A tyrosine on a surface loop, with an arginine and a cluster of acidic residues nearby, marks the binding site on this target, a PPC domain-containing protein from Tahibacter sp. The binder is an antibody Fv.

Target sequence, possibly one domain of the protein: YGYSAVSNLSITGSFSTTSGNALQNGVPRTGLSGATSSTQTFTLAVPAGATNLRFVTSGGTGDADMYVKFGSAPTTSSYDCRPYLSGNNETCTITTAQAGTYYVMIRGYSAYSGLSLTGSFTP

Starting design: VH: QVQLVQSGAEVKKPGSSVKVSCKASGGTSSSKAISWVRQAPGQGLEWMGGIDPSDGSTNYAQKFQGRVTITADESTSTAYMELSSLRSEDTAVYYCARIVVDDYNTYFDVWGQGTTVTVSS VL: QSVLTQPPSVSEAPRQRVTISCSGSSSNMGKLFINWYQQLPGKAPKLLIYYNNKRPSGVSDRFSGSKSGTSASLAISGLQSEDEADYYCAAPDLILYGLVFGGGTQLTVL

A model of the two together, with the target as the first chain:
Amino acid sequence: YGYSAVSNLSITGSFSTTSGNALQNGVPRTGLSGATSSTQTFTLAVPAGATNLRFVTSGGTGDADMYVKFGSAPTTSSYDCRPYLSGNNETCTITTAQAGTYYVMIRGYSAYSGLSLTGSFTP
Amino acid sequence: QVQLVQSGAEVKKPGSSVKVSCKASGGTSSSKAISWVRQAPGQGLEWMGGIDPSDGSTNYAQKFQGRVTITADESTSTAYMELSSLRSEDTAVYYCARIVVDDYNTYFDVWGQGTTVTVSS
Amino acid sequence: QSVLTQPPSVSEAPRQRVTISCSGSSSNMGKLFINWYQQLPGKAPKLLIYYNNKRPSGVSDRFSGSKSGTSASLAISGLQSEDEADYYCAAPDLILYGLVFGGGTQLTVL
């Protein structure tokens, strides 16, 4: 399973409609990079009754934007939460978590590298 | 030209609910996303929530989560905002507005005339 | 939580120019586009400026907007009595469909 550096080429996280990058609760996905306007999309499965649902980007260089949506992949005009902060330190807090799949799109506002993305909740 | 026409003024008792309608007319036949904003007497504007009528997707301001329900009837081009468990501080003018979302901006390009809701015992 | 700060009131004489400021923190203002709304007494708000400096069709070129650093400004030239209104700056909320509004500025034309 999963023989590329970060890729979903052969991995089990490939149930997303765009990239197949599955996050694990509280486990950072590190070393992310992308060009200006490029996108990559991750998923997080959220159980019923979950609280404190958050998606956080941090670290690295450049400027990456984060878009979060329940149930389907975000676009630049279709999302639930999208922070507007400069740089790579962004947070989406989901106050009423729904059971199911959350999608997180990372899009380069400018080229970025070394970015970490963490999705987390209290089960 | 698109116009948003809202339902008339309401007087409500604390603990009750109010449902305000917002009908779009003119422009295209397809529905556009609608937001709701309130303004208490002498106060500023406060966003409450919005809906995309094409798929029913909603998002709410955290302050109103659990008390506000926004719905739409695409066949009549009408959006509705229902606010429950009313308190005196919910006395305000309630506006609907059409949303434009671009890659990097969101703004309200057309506003309804407003609906005054008075909550008193 | 985002805060857009506006002066509560400004005044200026007819035919003069006035500016209304809108300030945020550097973390808020860096990528935000500022939009401006005019609210005449007893009326609904109306979009006046979007994308910092663009005017919708039908808005007089007496109204102009700008943004620099952590501050945005609405300028009104050739002031007229019908410009007496409340003016709100606004920016996208991080939650889709939402706006964060400034506190509003009451303009008086003396």

All structures here are computed, and each outcome reflects a model's assessment of the interface, not a measurement. Numbering is sequential along each chain, without an antibody scheme. Binder residues carry the prefix VH or VL, and residues without it belong to the target.

In the starting design, which is the first lead, VL Lys31, VL Leu32 and VL Pro92 surround that tyrosine, Tyr84. VL Lys31 also forms salt bridges with Asp63 and Asp65. CDR-L3 pairs with the target backbone at Asp80 and Arg82, while CDR-H3 reaches Thr76, Ser77 and Tyr109.

Problem: What does VL Leu94Asn, a polar replacement in CDR-L3, do?

Solution: Predicted binding is improved, and this mutant becomes the current lead. The asparagine keeps the leucine's backbone hydrogen bond with Arg82 and adds packing against Arg82 and Pro83. Elsewhere, VH Asp103 gains a hydrogen bond to Tyr67, and VH Tyr104 gains one to Asp65. A compact amide may sit more comfortably than leucine beside the charged arginine.

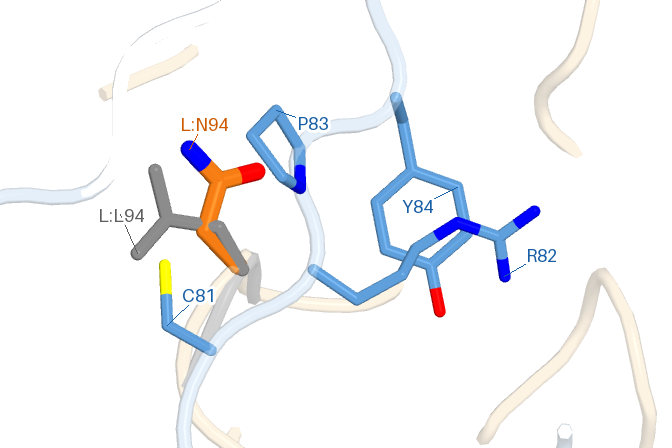
VL Leu94Asn is shown with Arg82, Pro83 and Tyr84, the old side chain in gray, the new in orange and the target residues in blue. Dashes in these pictures mark polar contacts in a single prediction; the text follows the consensus of the predictions, so the two can differ.

Problem: How does a positive charge in CDR-L1, VL Ser27Lys, fare?

Solution: The mutant is predicted to bind far worse and is dropped. Serine only grazes Leu85 and Ser86, and lysine has similarly faint contact with Tyr84 and Leu85. Meanwhile VL Ile95 loses its packing on Cys81. The charge finds no partner, although these small shifts hardly explain so large a loss.

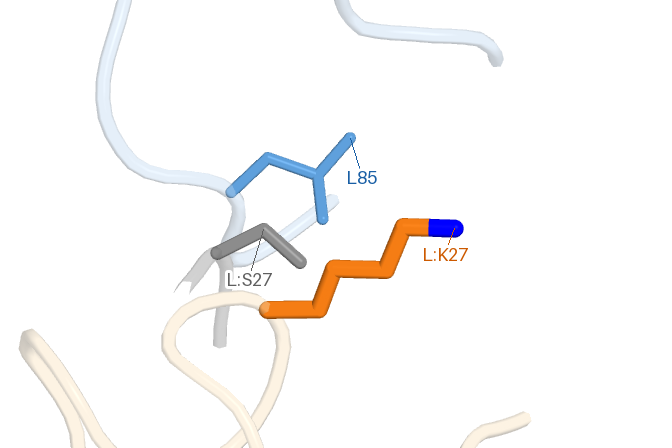
VL Ser27Lys is shown beside target Leu85.

Problem: What follows from VH Asp103Ser + VL Ser27Pro, in CDR-H3 and CDR-L1?

Solution: Predicted binding is reduced, so the current lead stays. VH Asp103 has a salt bridge with Arg107 and a hydrogen bond to Tyr67, whereas serine bonds to Thr76 and, through its backbone, Arg82. The proline gains packing on Leu85, but VH Tyr104 loses its contacts with Asp65 and Arg82. Removing the charge may loosen CDR-H3, though neither replacement is tested alone.

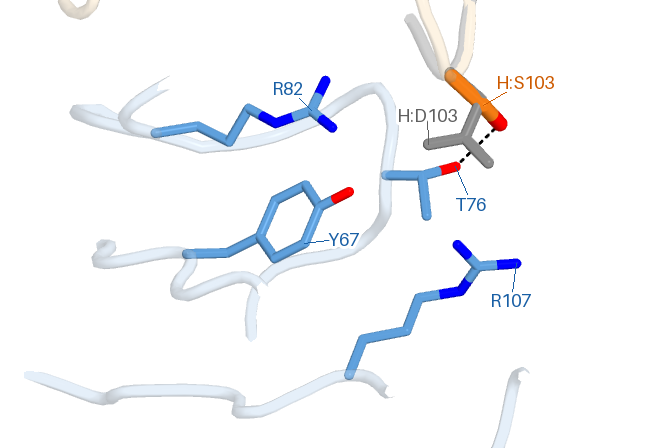
VH Asp103Ser is shown among target Tyr67, Thr76, Arg82 and Arg107.

Problem: What do two phenylalanines in CDR-L1, VL Asn28Phe + VL Leu32Phe, bring?

Solution: The pair is predicted to be very harmful and is not kept. VL Asn28 rests against Leu85, while its replacement merely brushes Tyr84. At VL position 32, both side chains pack on Tyr84. VH Asp103 also loses its bond to Tyr67. The added bulk may fit the loop poorly, but the blame cannot be assigned to either ring.

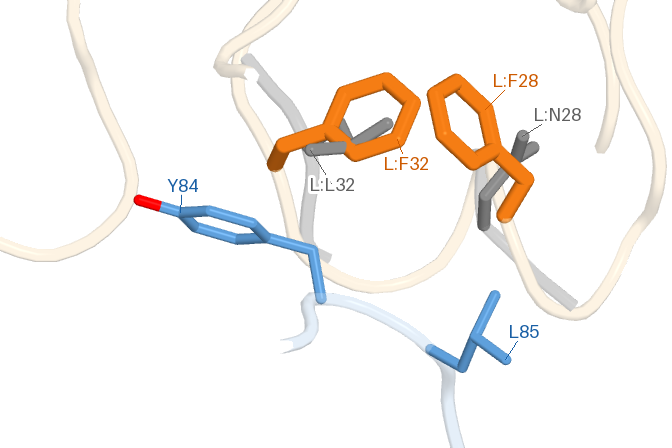
VL Asn28Phe + VL Leu32Phe is shown with target Tyr84 and Leu85.

Problem: How does VH Asp103Thr + VL Asn94Phe, altering both CDR3 loops, compare with the current lead?

Solution: It is predicted to bind worse and is set aside. Phenylalanine keeps the backbone bond with Arg82 and extends the packing to Tyr84 and Leu85. Threonine still touches Thr76 but lacks the aspartate's links to Arg107 and Tyr67, and VH Tyr104 again loses Asp65 and Arg82. This recurring pattern suggests that the aspartate helps position its neighbor, although the phenylalanine could carry its own cost.

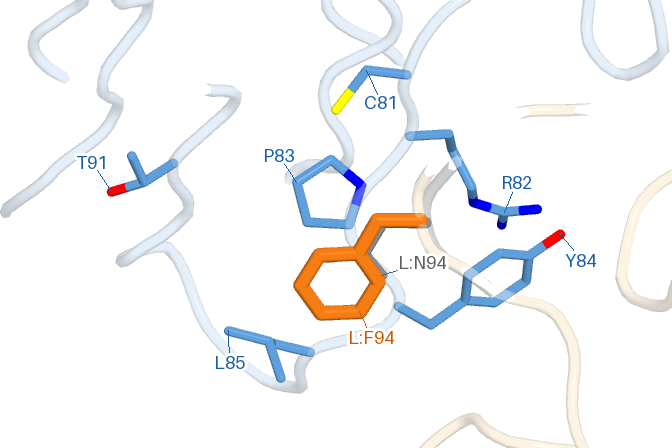
VL Asn94Phe is shown along target Cys81 to Leu85.

Problem: What is the effect of VL Leu96Thr in CDR-L3?

Solution: Predicted binding is sharply reduced, and leucine stays. Both residues lie against Tyr79, but threonine exchanges the backbone pairing with Asp80 for a hydrogen bond to the Tyr79 backbone. VL Ile95 also comes off Cys81. The shorter, beta-branched side chain may pull this stretch out of alignment with the target loop.

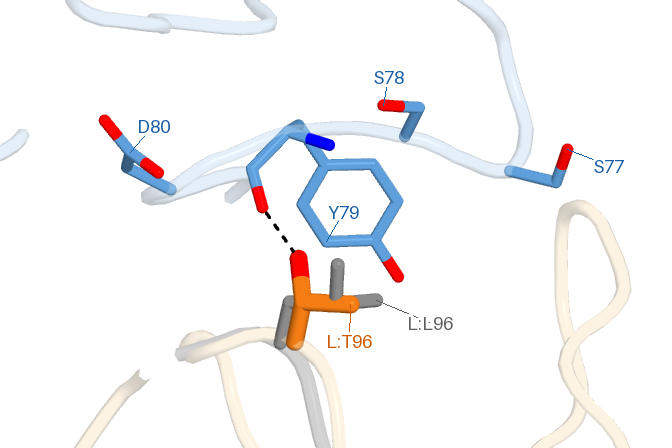
VL Leu96Thr is shown with target Ser78, Tyr79 and Asp80.

Problem: What happens when VH Tyr104Gly removes a side chain from CDR-H3?

Solution: The replacement is predicted to be harmful and is discarded. Tyrosine hydrogen bonds to Asp65 and packs against Asp65, Arg82, Tyr84 and Tyr109, while glycine retains only a glancing contact with Tyr84. The vacated space and a more flexible backbone probably both contribute.

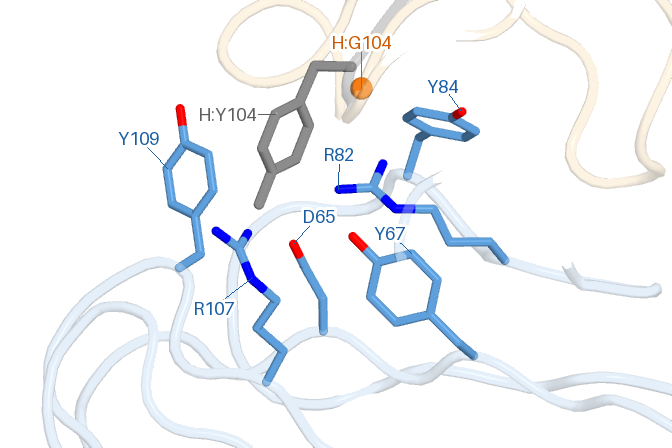
VH Tyr104Gly is shown among target Asp65, Arg82, Tyr84 and Tyr109.

Problem: How does the interface respond to VL Leu32Trp in CDR-L1?

Solution: This mutant is predicted to bind better and takes over as the current lead. Tryptophan packs on Tyr84 just as leucine does, with no new partner. Its broad indole ring plausibly covers the tyrosine more fully.

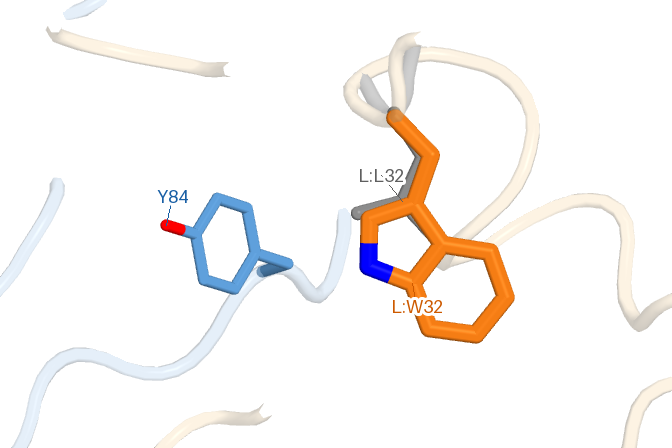
VL Leu32Trp is shown next to target Tyr84.

Problem: What does a different ring at that position, VL Trp32Tyr, do?

Solution: Predicted binding is greatly reduced, so tryptophan remains. Tyrosine still packs on Tyr84, and VH Gln62 gains a contact with Thr95, so the contacts do not explain the drop. The size or shape of the indole may matter more than simply being aromatic.

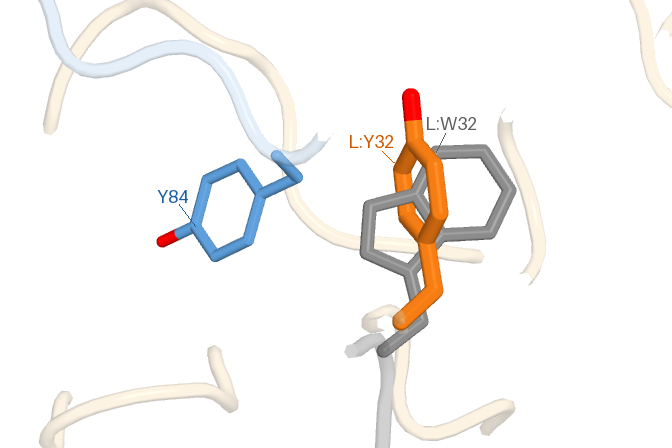
VL Trp32Tyr is shown next to target Tyr84.

Problem: How does VH Tyr104Lys, a positive charge in CDR-H3, fare?

Solution: It is predicted to bind much worse and is rejected. In the current lead, the tyrosine hydrogen bonds to Asp65 and Arg82 and also lies against Tyr84 and Tyr109. The mutant cannot be placed reliably on the target, so its contacts are unknown. Lysine might seem a match for Asp65, but it lacks a ring and could be repelled by Arg82 and Arg107.

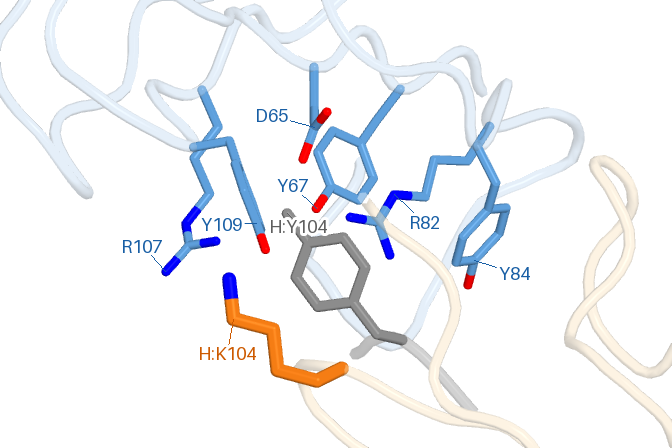
VH Tyr104Lys is shown with target Asp65, Arg82, Tyr84, Arg107 and Tyr109.

Problem: What comes of two basic residues in CDR-L1, VL Ser27Lys + VL Gly30Arg?

Solution: Predicted binding is improved, and both replacements enter the current lead. Lysine keeps the backbone pairing that serine now makes with Ser86 and adds packing on Leu85. Arginine rests on Ser86, whereas glycine only skims Tyr109. VL Asn94 gains a hydrogen bond to the Tyr84 backbone, while CDR-H3 gains one to Thr76 and gives up polar links to Asp65, Tyr67 and Arg82.

Neither new residue forms a salt bridge, so their long side chains may help mainly by covering the loop. The same lysine alone is predicted to be very harmful in an earlier lead, and the difference could come from the arginine, from VL Trp32, or from both.

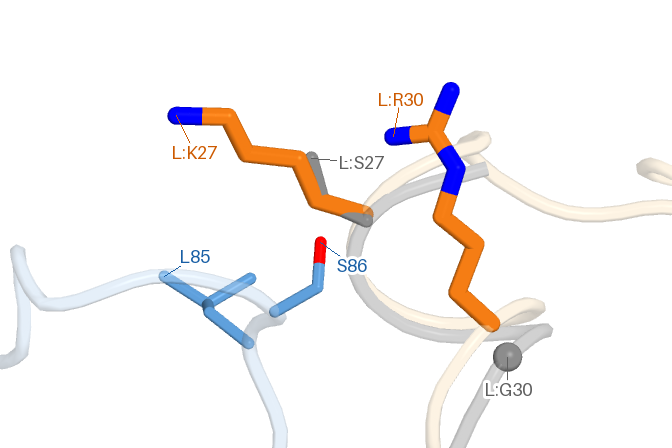
VL Ser27Lys + VL Gly30Arg is shown with target Leu85 and Ser86.

Problem: What does moving a side-chain branch in CDR-L3, VL Ile95Leu, do?

Solution: Predicted binding is essentially unchanged, and the current lead keeps isoleucine. Both isomers pack on Cys81, which apparently accepts either shape. Extra hydrogen bonds, from VH Asn59 to the Asp80 backbone and from the VL Lys27 backbone to Ser86, bring no evident gain.

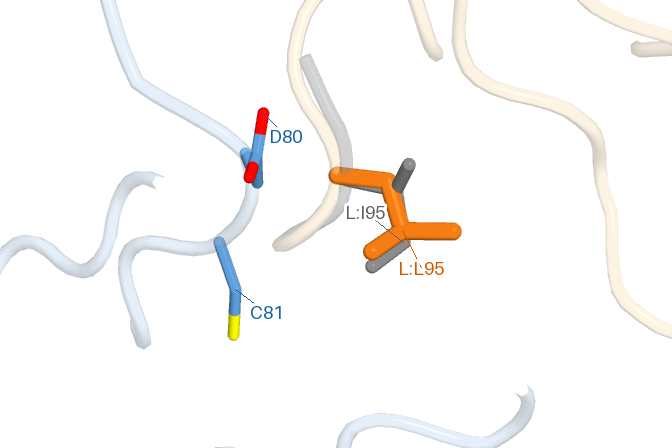
VL Ile95Leu is shown beside target Asp80 and Cys81.

Problem: What about an unbranched side chain there, VL Ile95Met?

Solution: This mutant is predicted to bind worse and is not carried forward. Methionine trades the packing on Cys81 for marginal contact with Tyr79, Asp80 and Cys81. A compact, branched group probably settles on this patch more readily than a flexible chain.

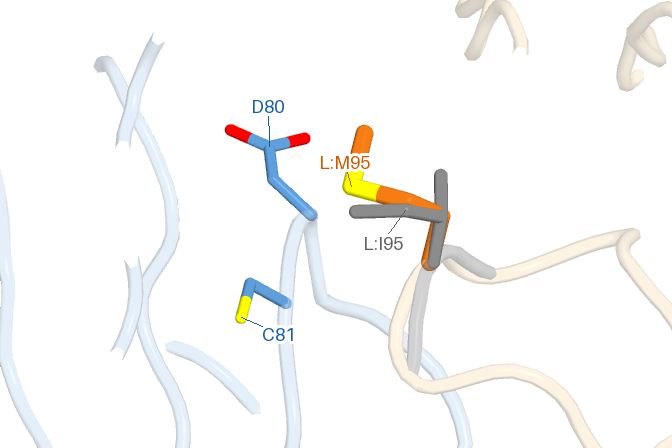
VL Ile95Met is shown beside target Asp80 and Cys81.

Problem: What happens when VH Tyr104Phe removes a hydroxyl from CDR-H3?

Solution: The replacement is predicted to be harmless but offers no advantage, so tyrosine stays. In the current lead, the tyrosine packs on Tyr109 without its earlier hydrogen bonds, and phenylalanine does the same. Alongside the glycine and lysine mutants, this suggests that the ring is the useful part.

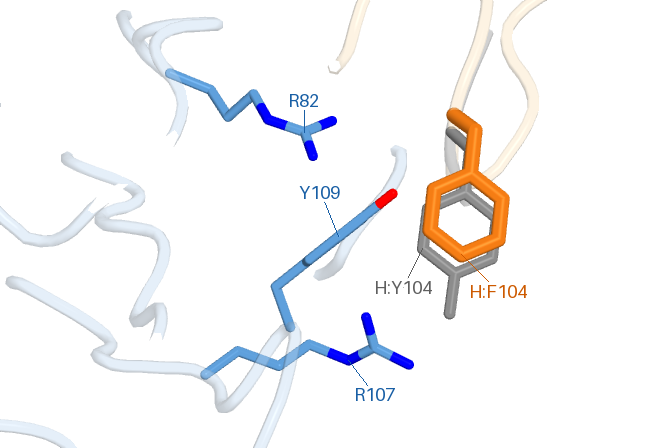
VH Tyr104Phe is shown with target Arg82, Arg107 and Tyr109.

Problem: How do VH Tyr104Phe + VL Ile95Leu behave together?

Solution: Predicted binding is about unchanged, and the current lead stands. Leucine maintains the contact with Cys81, while phenylalanine leaves Tyr109 and only brushes Arg82, Tyr84 and Arg107. VH Asp103 loses its backbone bond to Arg82, perhaps offset by a new bond from VH Asn59 to the Asp80 backbone. The ring's exact placement seems to have some latitude.

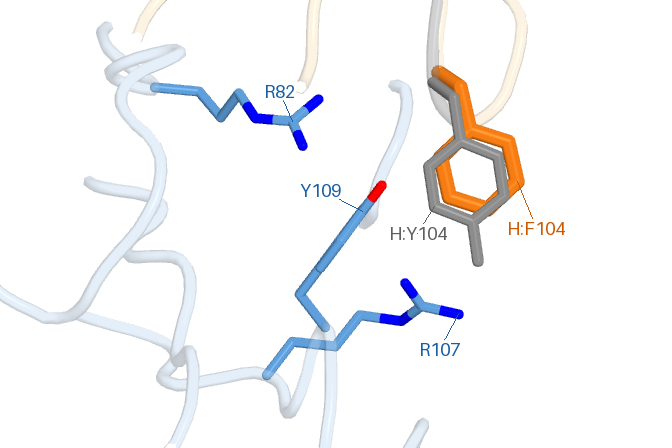
The VH Tyr104Phe replacement of this pair is shown with target Arg82, Arg107 and Tyr109.

The best design overall is VL Ser27Lys + VL Gly30Arg + VL Leu32Trp + VL Leu94Asn, with VH unaltered. It is predicted to bind far better than the starting design, and its interface is modelled with confidence.

Final design: VH: QVQLVQSGAEVKKPGSSVKVSCKASGGTSSSKAISWVRQAPGQGLEWMGGIDPSDGSTNYAQKFQGRVTITADESTSTAYMELSSLRSEDTAVYYCARIVVDDYNTYFDVWGQGTTVTVSS VL: QSVLTQPPSVSEAPRQRVTISCSGSSKNMRKWFINWYQQLPGKAPKLLIYYNNKRPSGVSDRFSGSKSGTSASLAISGLQSEDEADYYCAAPDNILYGLVFGGGTQLTVL

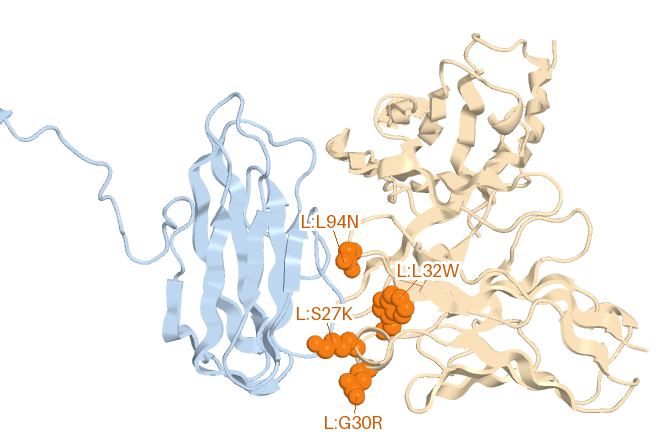
The whole final complex is shown with the target in pale blue, the binder in pale orange and the side chains that differ from the start as orange spheres.

The predictions favor a binder that follows the target loop from Ser78 to Ser86 and encloses Tyr84. Tryptophan is the preferred residue tried at VL position 32, working alongside VL Pro92 and VL Lys31. That lysine also forms salt bridges with Asp63, Asp65 and Glu90, though no mutant tests it. Long basic side chains at VL positions 27 and 30 are favored as a pair, lying over Leu85 and Ser86.

In CDR-L3, the predictions favor asparagine at VL position 94, isoleucine or leucine at VL position 95 against Cys81, and leucine at VL position 96, with the backbone pairing to Asp80 and Arg82 intact. In CDR-H3, they favor tyrosine or phenylalanine at VH position 104. Keeping VH Asp103 and VL Asn28 also looks prudent, although that evidence comes only from double mutants.

The predictions argue against glycine or lysine at VH position 104, tyrosine at VL position 32, methionine at VL position 95, threonine at VL position 96, and VL Lys27 without the accompanying CDR-L1 replacements.